# Reading an antibody interface with a single-stranded DNA-binding protein

The starting design is an antibody Fv modelled against the SSB domain of single-stranded DNA-binding protein from Bordetella bronchiseptica. Its heavy chain (HC) sits mainly on a helix, and its light chain (LC) on a nearby strand and loop.

Target: VNKVILVGNLGRDPEVRYSPDGAAICNVSIATTSQWKDKASGERREETEWHRVVMYNRLAEIAGEYLKKGRSVYIEGRLKTRKWQDKDTGADRYSTEIVADQMQMLG

Starting design: VH: EVQLVQSGAEVKKPGASVKVSCKASGYTFKDHEMHWVRQAPGQGLEWIGGILVIFGFTKYRQKFQGRVTMTADTSTSTVYMELSSLRSEDTAVYYCARTIGPDLKKKMVYAMDVWGQGTLVTVSS VL: DVQVTQSPSSLSASVGDRVTITCRSSQSLYAENRGYFLSWYLHKPGKAPQLLIYEVSKRASGVPDRFSGSGSGTDFTLTISSLQPEDFATYYCMQQSVSTATFGQGTKVEIK

In silico complex, binder last:
Amino acid sequence: VNKVILVGNLGRDPEVRYSPDGAAICNVSIATTSQWKDKASGERREETEWHRVVMYNRLAEIAGEYLKKGRSVYIEGRLKTRKWQDKDTGADRYSTEIVADQMQMLG
Amino acid sequence: EVQLVQSGAEVKKPGASVKVSCKASGYTFKDHEMHWVRQAPGQGLEWIGGILVIFGFTKYRQKFQGRVTMTADTSTSTVYMELSSLRSEDTAVYYCARTIGPDLKKKMVYAMDVWGQGTLVTVSS
Amino acid sequence: DVQVTQSPSSLSASVGDRVTITCRSSQSLYAENRGYFLSWYLHKPGKAPQLLIYEVSKRASGVPDRFSGSGSGTDFTLTISSLQPEDFATYYCMQQSVSTATFGQGTKVEIK
């Protein structure tokens, strides 16, 4: 099973672009923030993780029409990792994205 | 047959609010966006904003941001537009209009193919 | 920020005339691989606006073939090949992106 579920916030306004066959594509960054209390120190701790999310077709269009920086969203999708080469070093690099199947605006 | 039927004319004083309704029939209400357009006397058409009715997501022209609220009630297939802090220049005929929506290739078509009959809102002292 | 200007603001014409109305934007709204989201509407006093043309050149359902649209870049044209009595109205172009829409100021076509 390859499934991802996110609840988080957009980092920037989305931008819609189109593939050569006219399908809409929208890439967004979603922040998720975890908070907990350190058992040793008793201090509150916080960690933010950024996720690359790609949306296609009608979902991409909805994102471009209605999403804004800071908006809280629910994302459901799957992981996809692509390989590319660093232009400076020639080394293999990997980027993991979430291909969204569903999106809902929260709040 | 696809129809959009709007609420009746309103007369308001400056500073008040108005809420115009737009009842849809003859199509799958949840599949489309509803947009609002107005025309002040002697002026052209002006886009106000739109709502994606299935989720209640809204987008507004910046000039109206903070004064306009659009909502949808899927149980009655009705969209509402509320405009607050009314001024005399808000006197206009207000139209709701449905977008065509996605075509057979799932691409959005943003043109407004079905329009309501219009609602006159008059703001006077 | 996109400004949309129609030309002329008004015109007088007779039944049977060929009428051309232009729509110019301050910047191109071309979406690579998708085109333009430009549409044309007809509006008569006391009636709701009526969609004529969408995506530059596509006629809406039920619109007579005497109406045609063309253009690219910042300049677009609506042409009525042979004006009919029911065509005396105000015509609007609308240019948009995915997030915003802007109407031109309108072109009134009057009987001569």

Numbering is sequential along each chain, and residues without HC or LC belong to the target. HC L52 and HC F57 lie against I62 and Y66, while HC E33 and HC K59 form salt bridges with R58 and E65, respectively. CDR-L1 gathers around Y18.

All structures and outcomes here are computed, not measured, with each effect drawn from a comparison of predicted interfaces. Every variant is built on, and judged against, the best design so far: the incumbent.

## 1. LC G35R

LC G35, in CDR-L1, makes no steady target contact. What does an arginine do here?

Prediction: The variant ranks worse. No reliable pose emerges, so the cause is unclear, though the bulky side chain may not suit the loop as it stands.

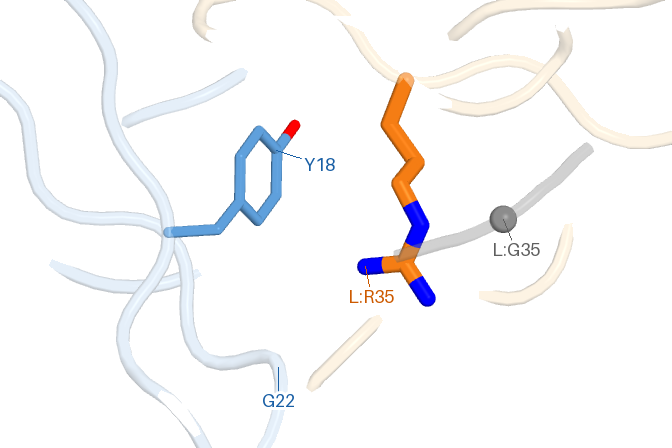
LC G35R near Y18 and G22, with the old binder laid onto the new pose (old side chain gray, new orange, target residues blue). In every panel, a dashed line is a polar contact in that particular model; the text follows the consensus of the predictions, so the two can differ.

## 2. HC E33R/L52I/K107P/M108A

HC E33 pairs with R58 and hydrogen-bonds to Y66, and HC L52 touches I62 and Y66. In CDR-H3, HC K107 meets G22, and HC M108 rests on R58 and E61. How does replacing all four fare?

Prediction: It ranks far worse and cannot be placed with confidence. Arginine may repel R58, or proline may distort the loop, but no mutation can be singled out.

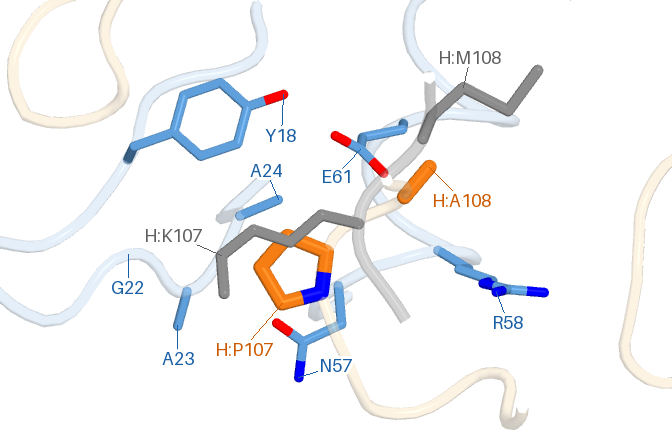
HC K107P/M108A with Y18, G22, A23, N57, R58 and E61.

## 3. LC N33S

LC N33 hydrogen-bonds to the backbone of Y18 and nestles against Y18, S19 and P20. Can serine fill this CDR-L1 role?

Prediction: Binding is predicted to be far weaker, and the pose is uncertain. Serine is polar but may be too short to reach that backbone.

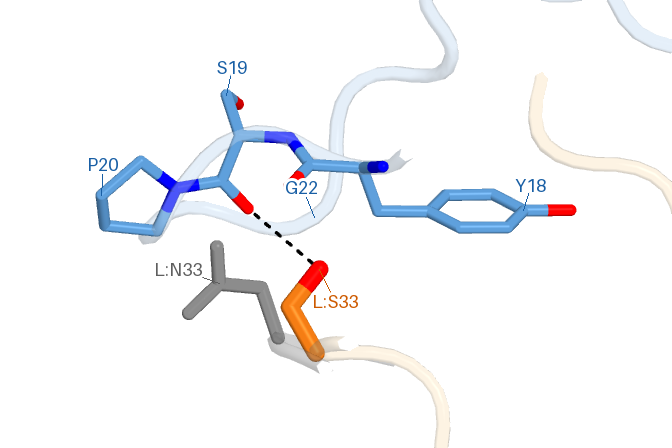
LC N33S with Y18, S19, P20 and G22.

## 4. LC E32T

Next door, LC E32 only grazes Y18. What follows from swapping its charge for a small, branched side chain?

Prediction: The variant probably ranks worse. Threonine also just brushes Y18, and HC M108 loses its backbone hydrogen bond to E61, suggesting that any effect is indirect.

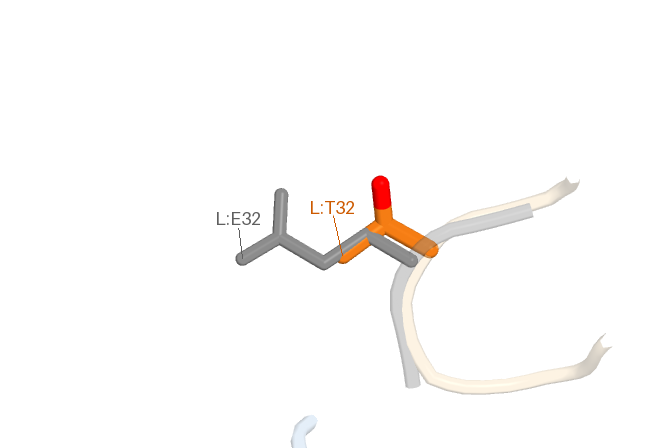
LC E32T, with no target residue near enough to draw.

## 5. LC R34W

LC R34, also in CDR-L1, leans on Y18. How does tryptophan do beside that ring?

Prediction: It ranks far worse, with no dependable pose. A rigid indole may not fit where a flexible, positive side chain does.

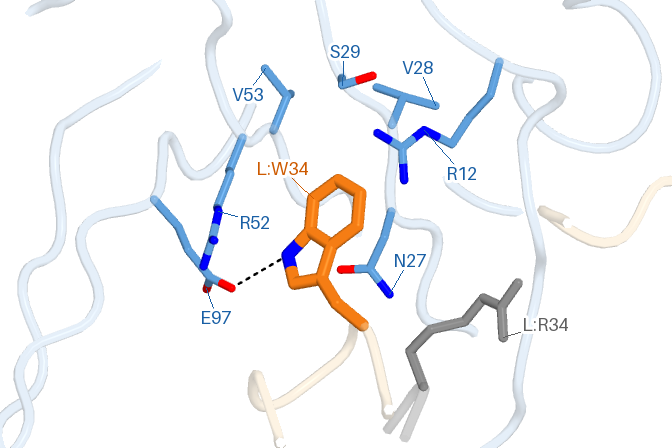
LC R34W, with the old binder laid onto the new pose, among R12, N27, V28, S29, R52, V53 and E97.

## 6. LC N33A

The amide of LC N33 still holds the backbone of Y18. Is a methyl group enough?

Prediction: This variant is expected to bind far more weakly, and its placement is unresolved. Together with the serine result, this suggests that the starting pose needs asparagine's reach and hydrogen bonding.

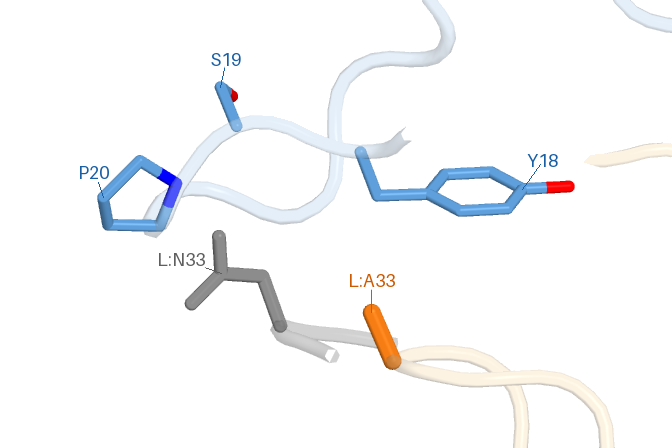
LC N33A with Y18, S19 and P20.

## 7. HC L52I/M108G and LC R34K/G35R

HC L52 contacts I62 and Y66, HC M108 contacts R58 and E61, LC R34 contacts Y18, and LC G35 has no steady partner. What happens when they change together?

Prediction: The variant ranks far better and becomes the incumbent. The pose shifts: LC K34 forms a salt bridge with E65, while LC R35 lies against Y18 and makes a backbone hydrogen bond with it. HC I52 still touches I62 and Y66, HC G108 hardly meets the helix, and HC F55 gains I62 and M103. HC E33 loses its hydrogen bond to Y66 but escapes the like charge of E65.

Perhaps removing methionine makes room for the new arrangement. LC G35R ranks worse alone, so context matters, and the credit belongs to the combination.

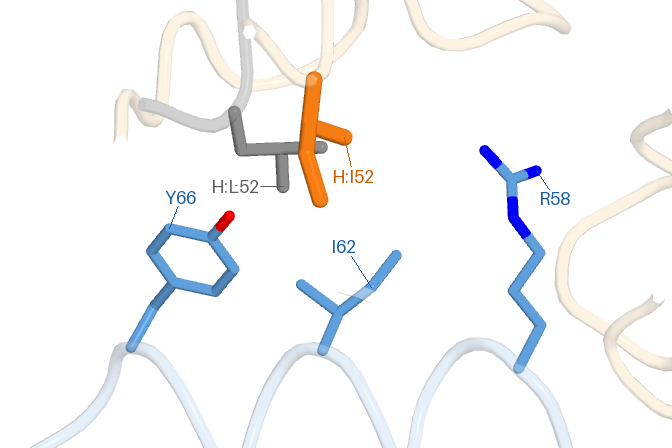
HC L52I with R58, I62 and Y66.

## 8. HC F57L

HC F57, in CDR-H2, now covers a hydrophobic patch of I62, Y66, M103 and M105. How does leucine compare?

Prediction: The ranking is about level, so the incumbent stays. Leucine keeps only Y66 and M105, which suggests that the ring is dispensable.

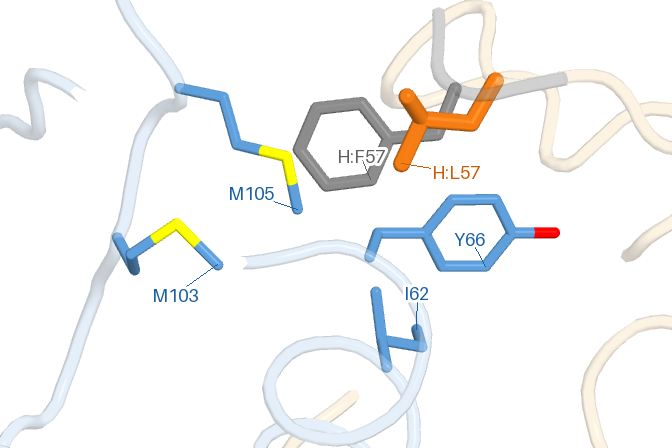
HC F57L with I62, Y66, M103 and M105.

## 9. HC F57A

What if HC F57, on that same patch, is cut back to alanine?

Prediction: The variant is predicted to bind more tightly and takes over as incumbent. Alanine retains Y66 and M105. HC F55 reaches M105 and LC V98 gains a backbone hydrogen bond to Y66, although HC K59 loses its salt bridge with E65. Alanine may let its neighbours settle in a way that leucine and phenylalanine do not.

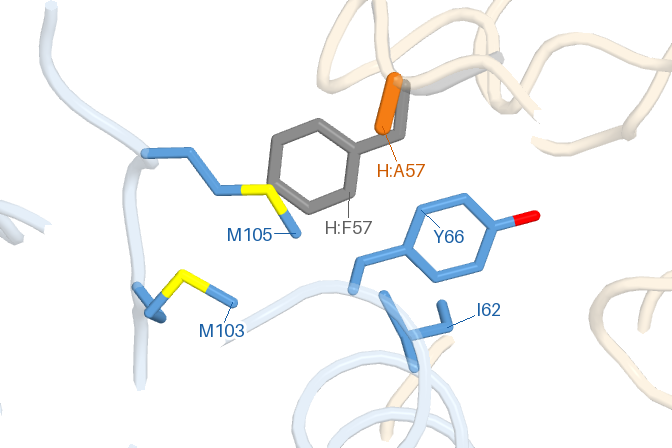
HC F57A with I62, Y66, M103 and M105.

## 10. HC K107N

From CDR-H3, HC K107 runs along G22 and A23 and hydrogen-bonds to the backbone of D21. Can asparagine stand in?

Prediction: It ranks far worse. Asparagine leaves that loop and merely skims N57 and R58, while HC L104 loses its backbone pairing with R58. A new salt bridge from LC R35 to E61 does not compensate. Lysine's length and charge probably matter.

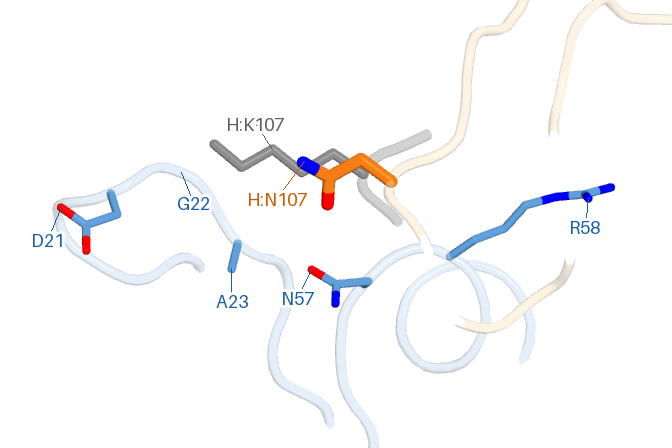
HC K107N with D21, G22, A23, N57 and R58.

## 11. HC I100L/K105Y/V109T and LC Y30F

HC K105, in CDR-H3, makes a backbone hydrogen bond to N57, and the other three residues have no lasting target contact. Where does this set rank?

Prediction: It ranks worse. HC Y105 keeps that bond, touches D101 and hydrogen-bonds to its backbone, but HC A57 loses M105 and HC K107 loses G22. Those losses may outweigh the gains, though the mutations cannot be separated.

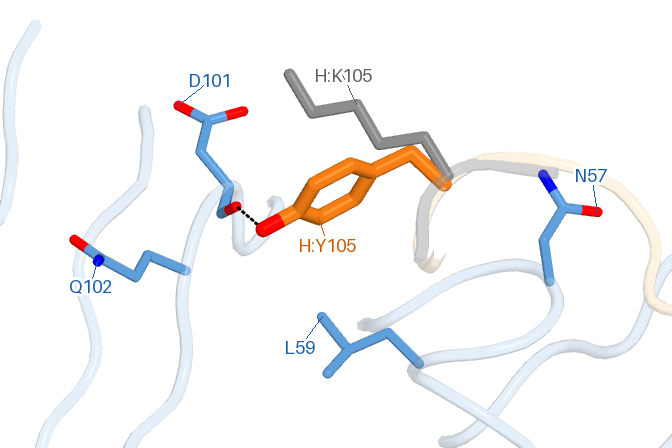
HC K105Y with N57, L59, D101 and Q102.

## 12. HC E33Q

HC E33, in CDR-H1, forms a salt bridge with R58. What does a neutral side chain of similar shape do?

Prediction: The variant ranks slightly better and is carried forward. Glutamine hydrogen-bonds to R58, while LC V98 loses its bond to Y66. A neutral amide may cost less to remove from water, but the contacts alone do not explain the gain.

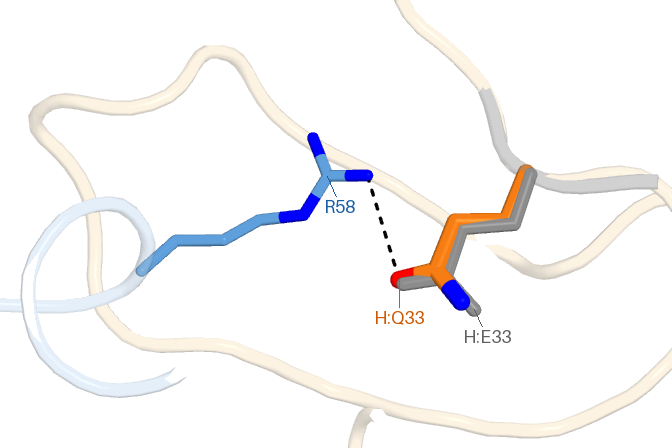
HC E33Q with R58.

## 13. HC K107H

HC K107 still engages D21, G22 and A23. Does histidine suit this loop?

Prediction: Modelled binding is far weaker. Histidine makes only glancing contact with G22, N57, R58 and E61, and HC Q33 loses its bond to R58, although HC K105 gains a salt bridge with D101. Like asparagine, histidine probably lacks the reach and steady positive charge needed here.

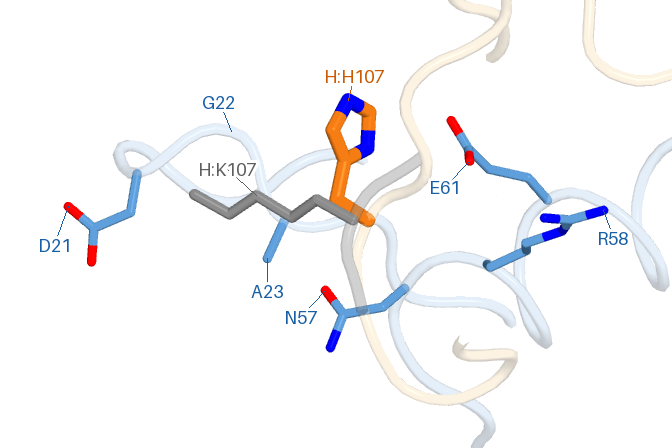
HC K107H with D21, G22, A23, N57, R58 and E61.

## 14. HC G101H/L104S/K105Q and LC S99Y

HC G101 grazes R58, HC L104 pairs backbones with R58 and L59 while resting on both, and HC K105 bonds to N57. In CDR-L3, LC S99 hydrogen-bonds to E65 and touches Y66. How does the interface respond?

Prediction: The variant ranks far worse and yields no trustworthy pose. Lost leucine packing or crowding by the new rings could each be responsible.

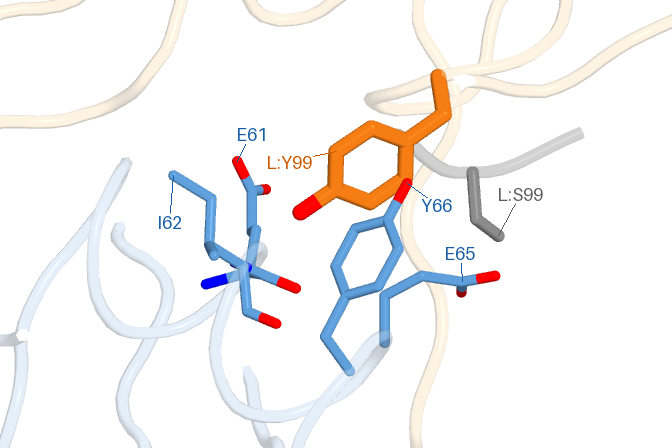
LC S99Y with E61, I62, E65 and Y66.

## 15. HC P102G

HC P102 makes a backbone hydrogen bond to R58. What comes of putting flexible glycine in this part of CDR-H3?

Prediction: Ranking slightly better, it becomes the incumbent. Glycine scarcely meets R58, HC Q33 loses its bond to R58, and HC F55 loses Q104. These losses do not explain the gain, though the loop may be less strained.

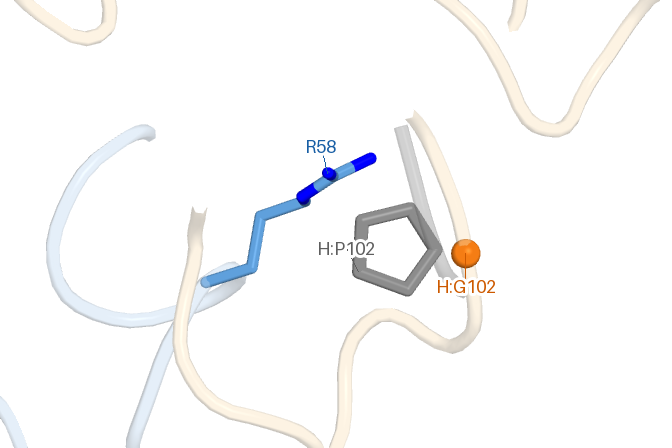
HC P102G with R58.

## What the target wants

The best design carries HC E33Q/L52I/F57A/P102G/M108G and LC R34K/G35R. It ranks far better than the start, with a confidently predicted interface.

Final design: VH: EVQLVQSGAEVKKPGASVKVSCKASGYTFKDHQMHWVRQAPGQGLEWIGGIIVIFGATKYRQKFQGRVTMTADTSTSTVYMELSSLRSEDTAVYYCARTIGGDLKKKGVYAMDVWGQGTLVTVSS VL: DVQVTQSPSSLSASVGDRVTITCRSSQSLYAENKRYFLSWYLHKPGKAPQLLIYEVSKRASGVPDRFSGSGSGTDFTLTISSLQPEDFATYYCMQQSVSTATFGQGTKVEIK

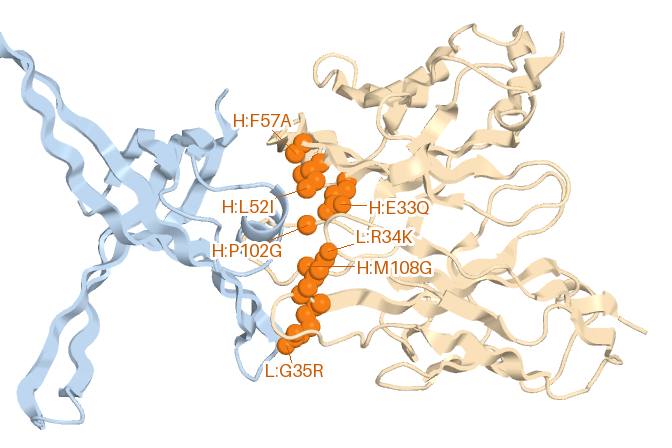
The whole final complex, target pale blue and binder pale orange, with side chains that differ from the start as orange spheres.

The predictions favor hydrophobic cover for I62, Y66, M103 and M105, supplied by HC I52 and HC F55 beside a small HC A57. The helix's acidic residues take polar or positive partners: HC Y110 for E61, and LC K34 and LC S99 for E65. HC residues 104 to 106 hold N57 to L59 through backbone hydrogen bonds. The D21 loop favors the long lysine at HC 107, while LC R35 and LC N33 cover Y18 and V16.

The predictions argue against shorter replacements for HC K107 and, at least in the starting pose, against shrinking LC N33 or putting tryptophan at LC 34. They favor side chains that fit together over simply adding bulk or salt bridges.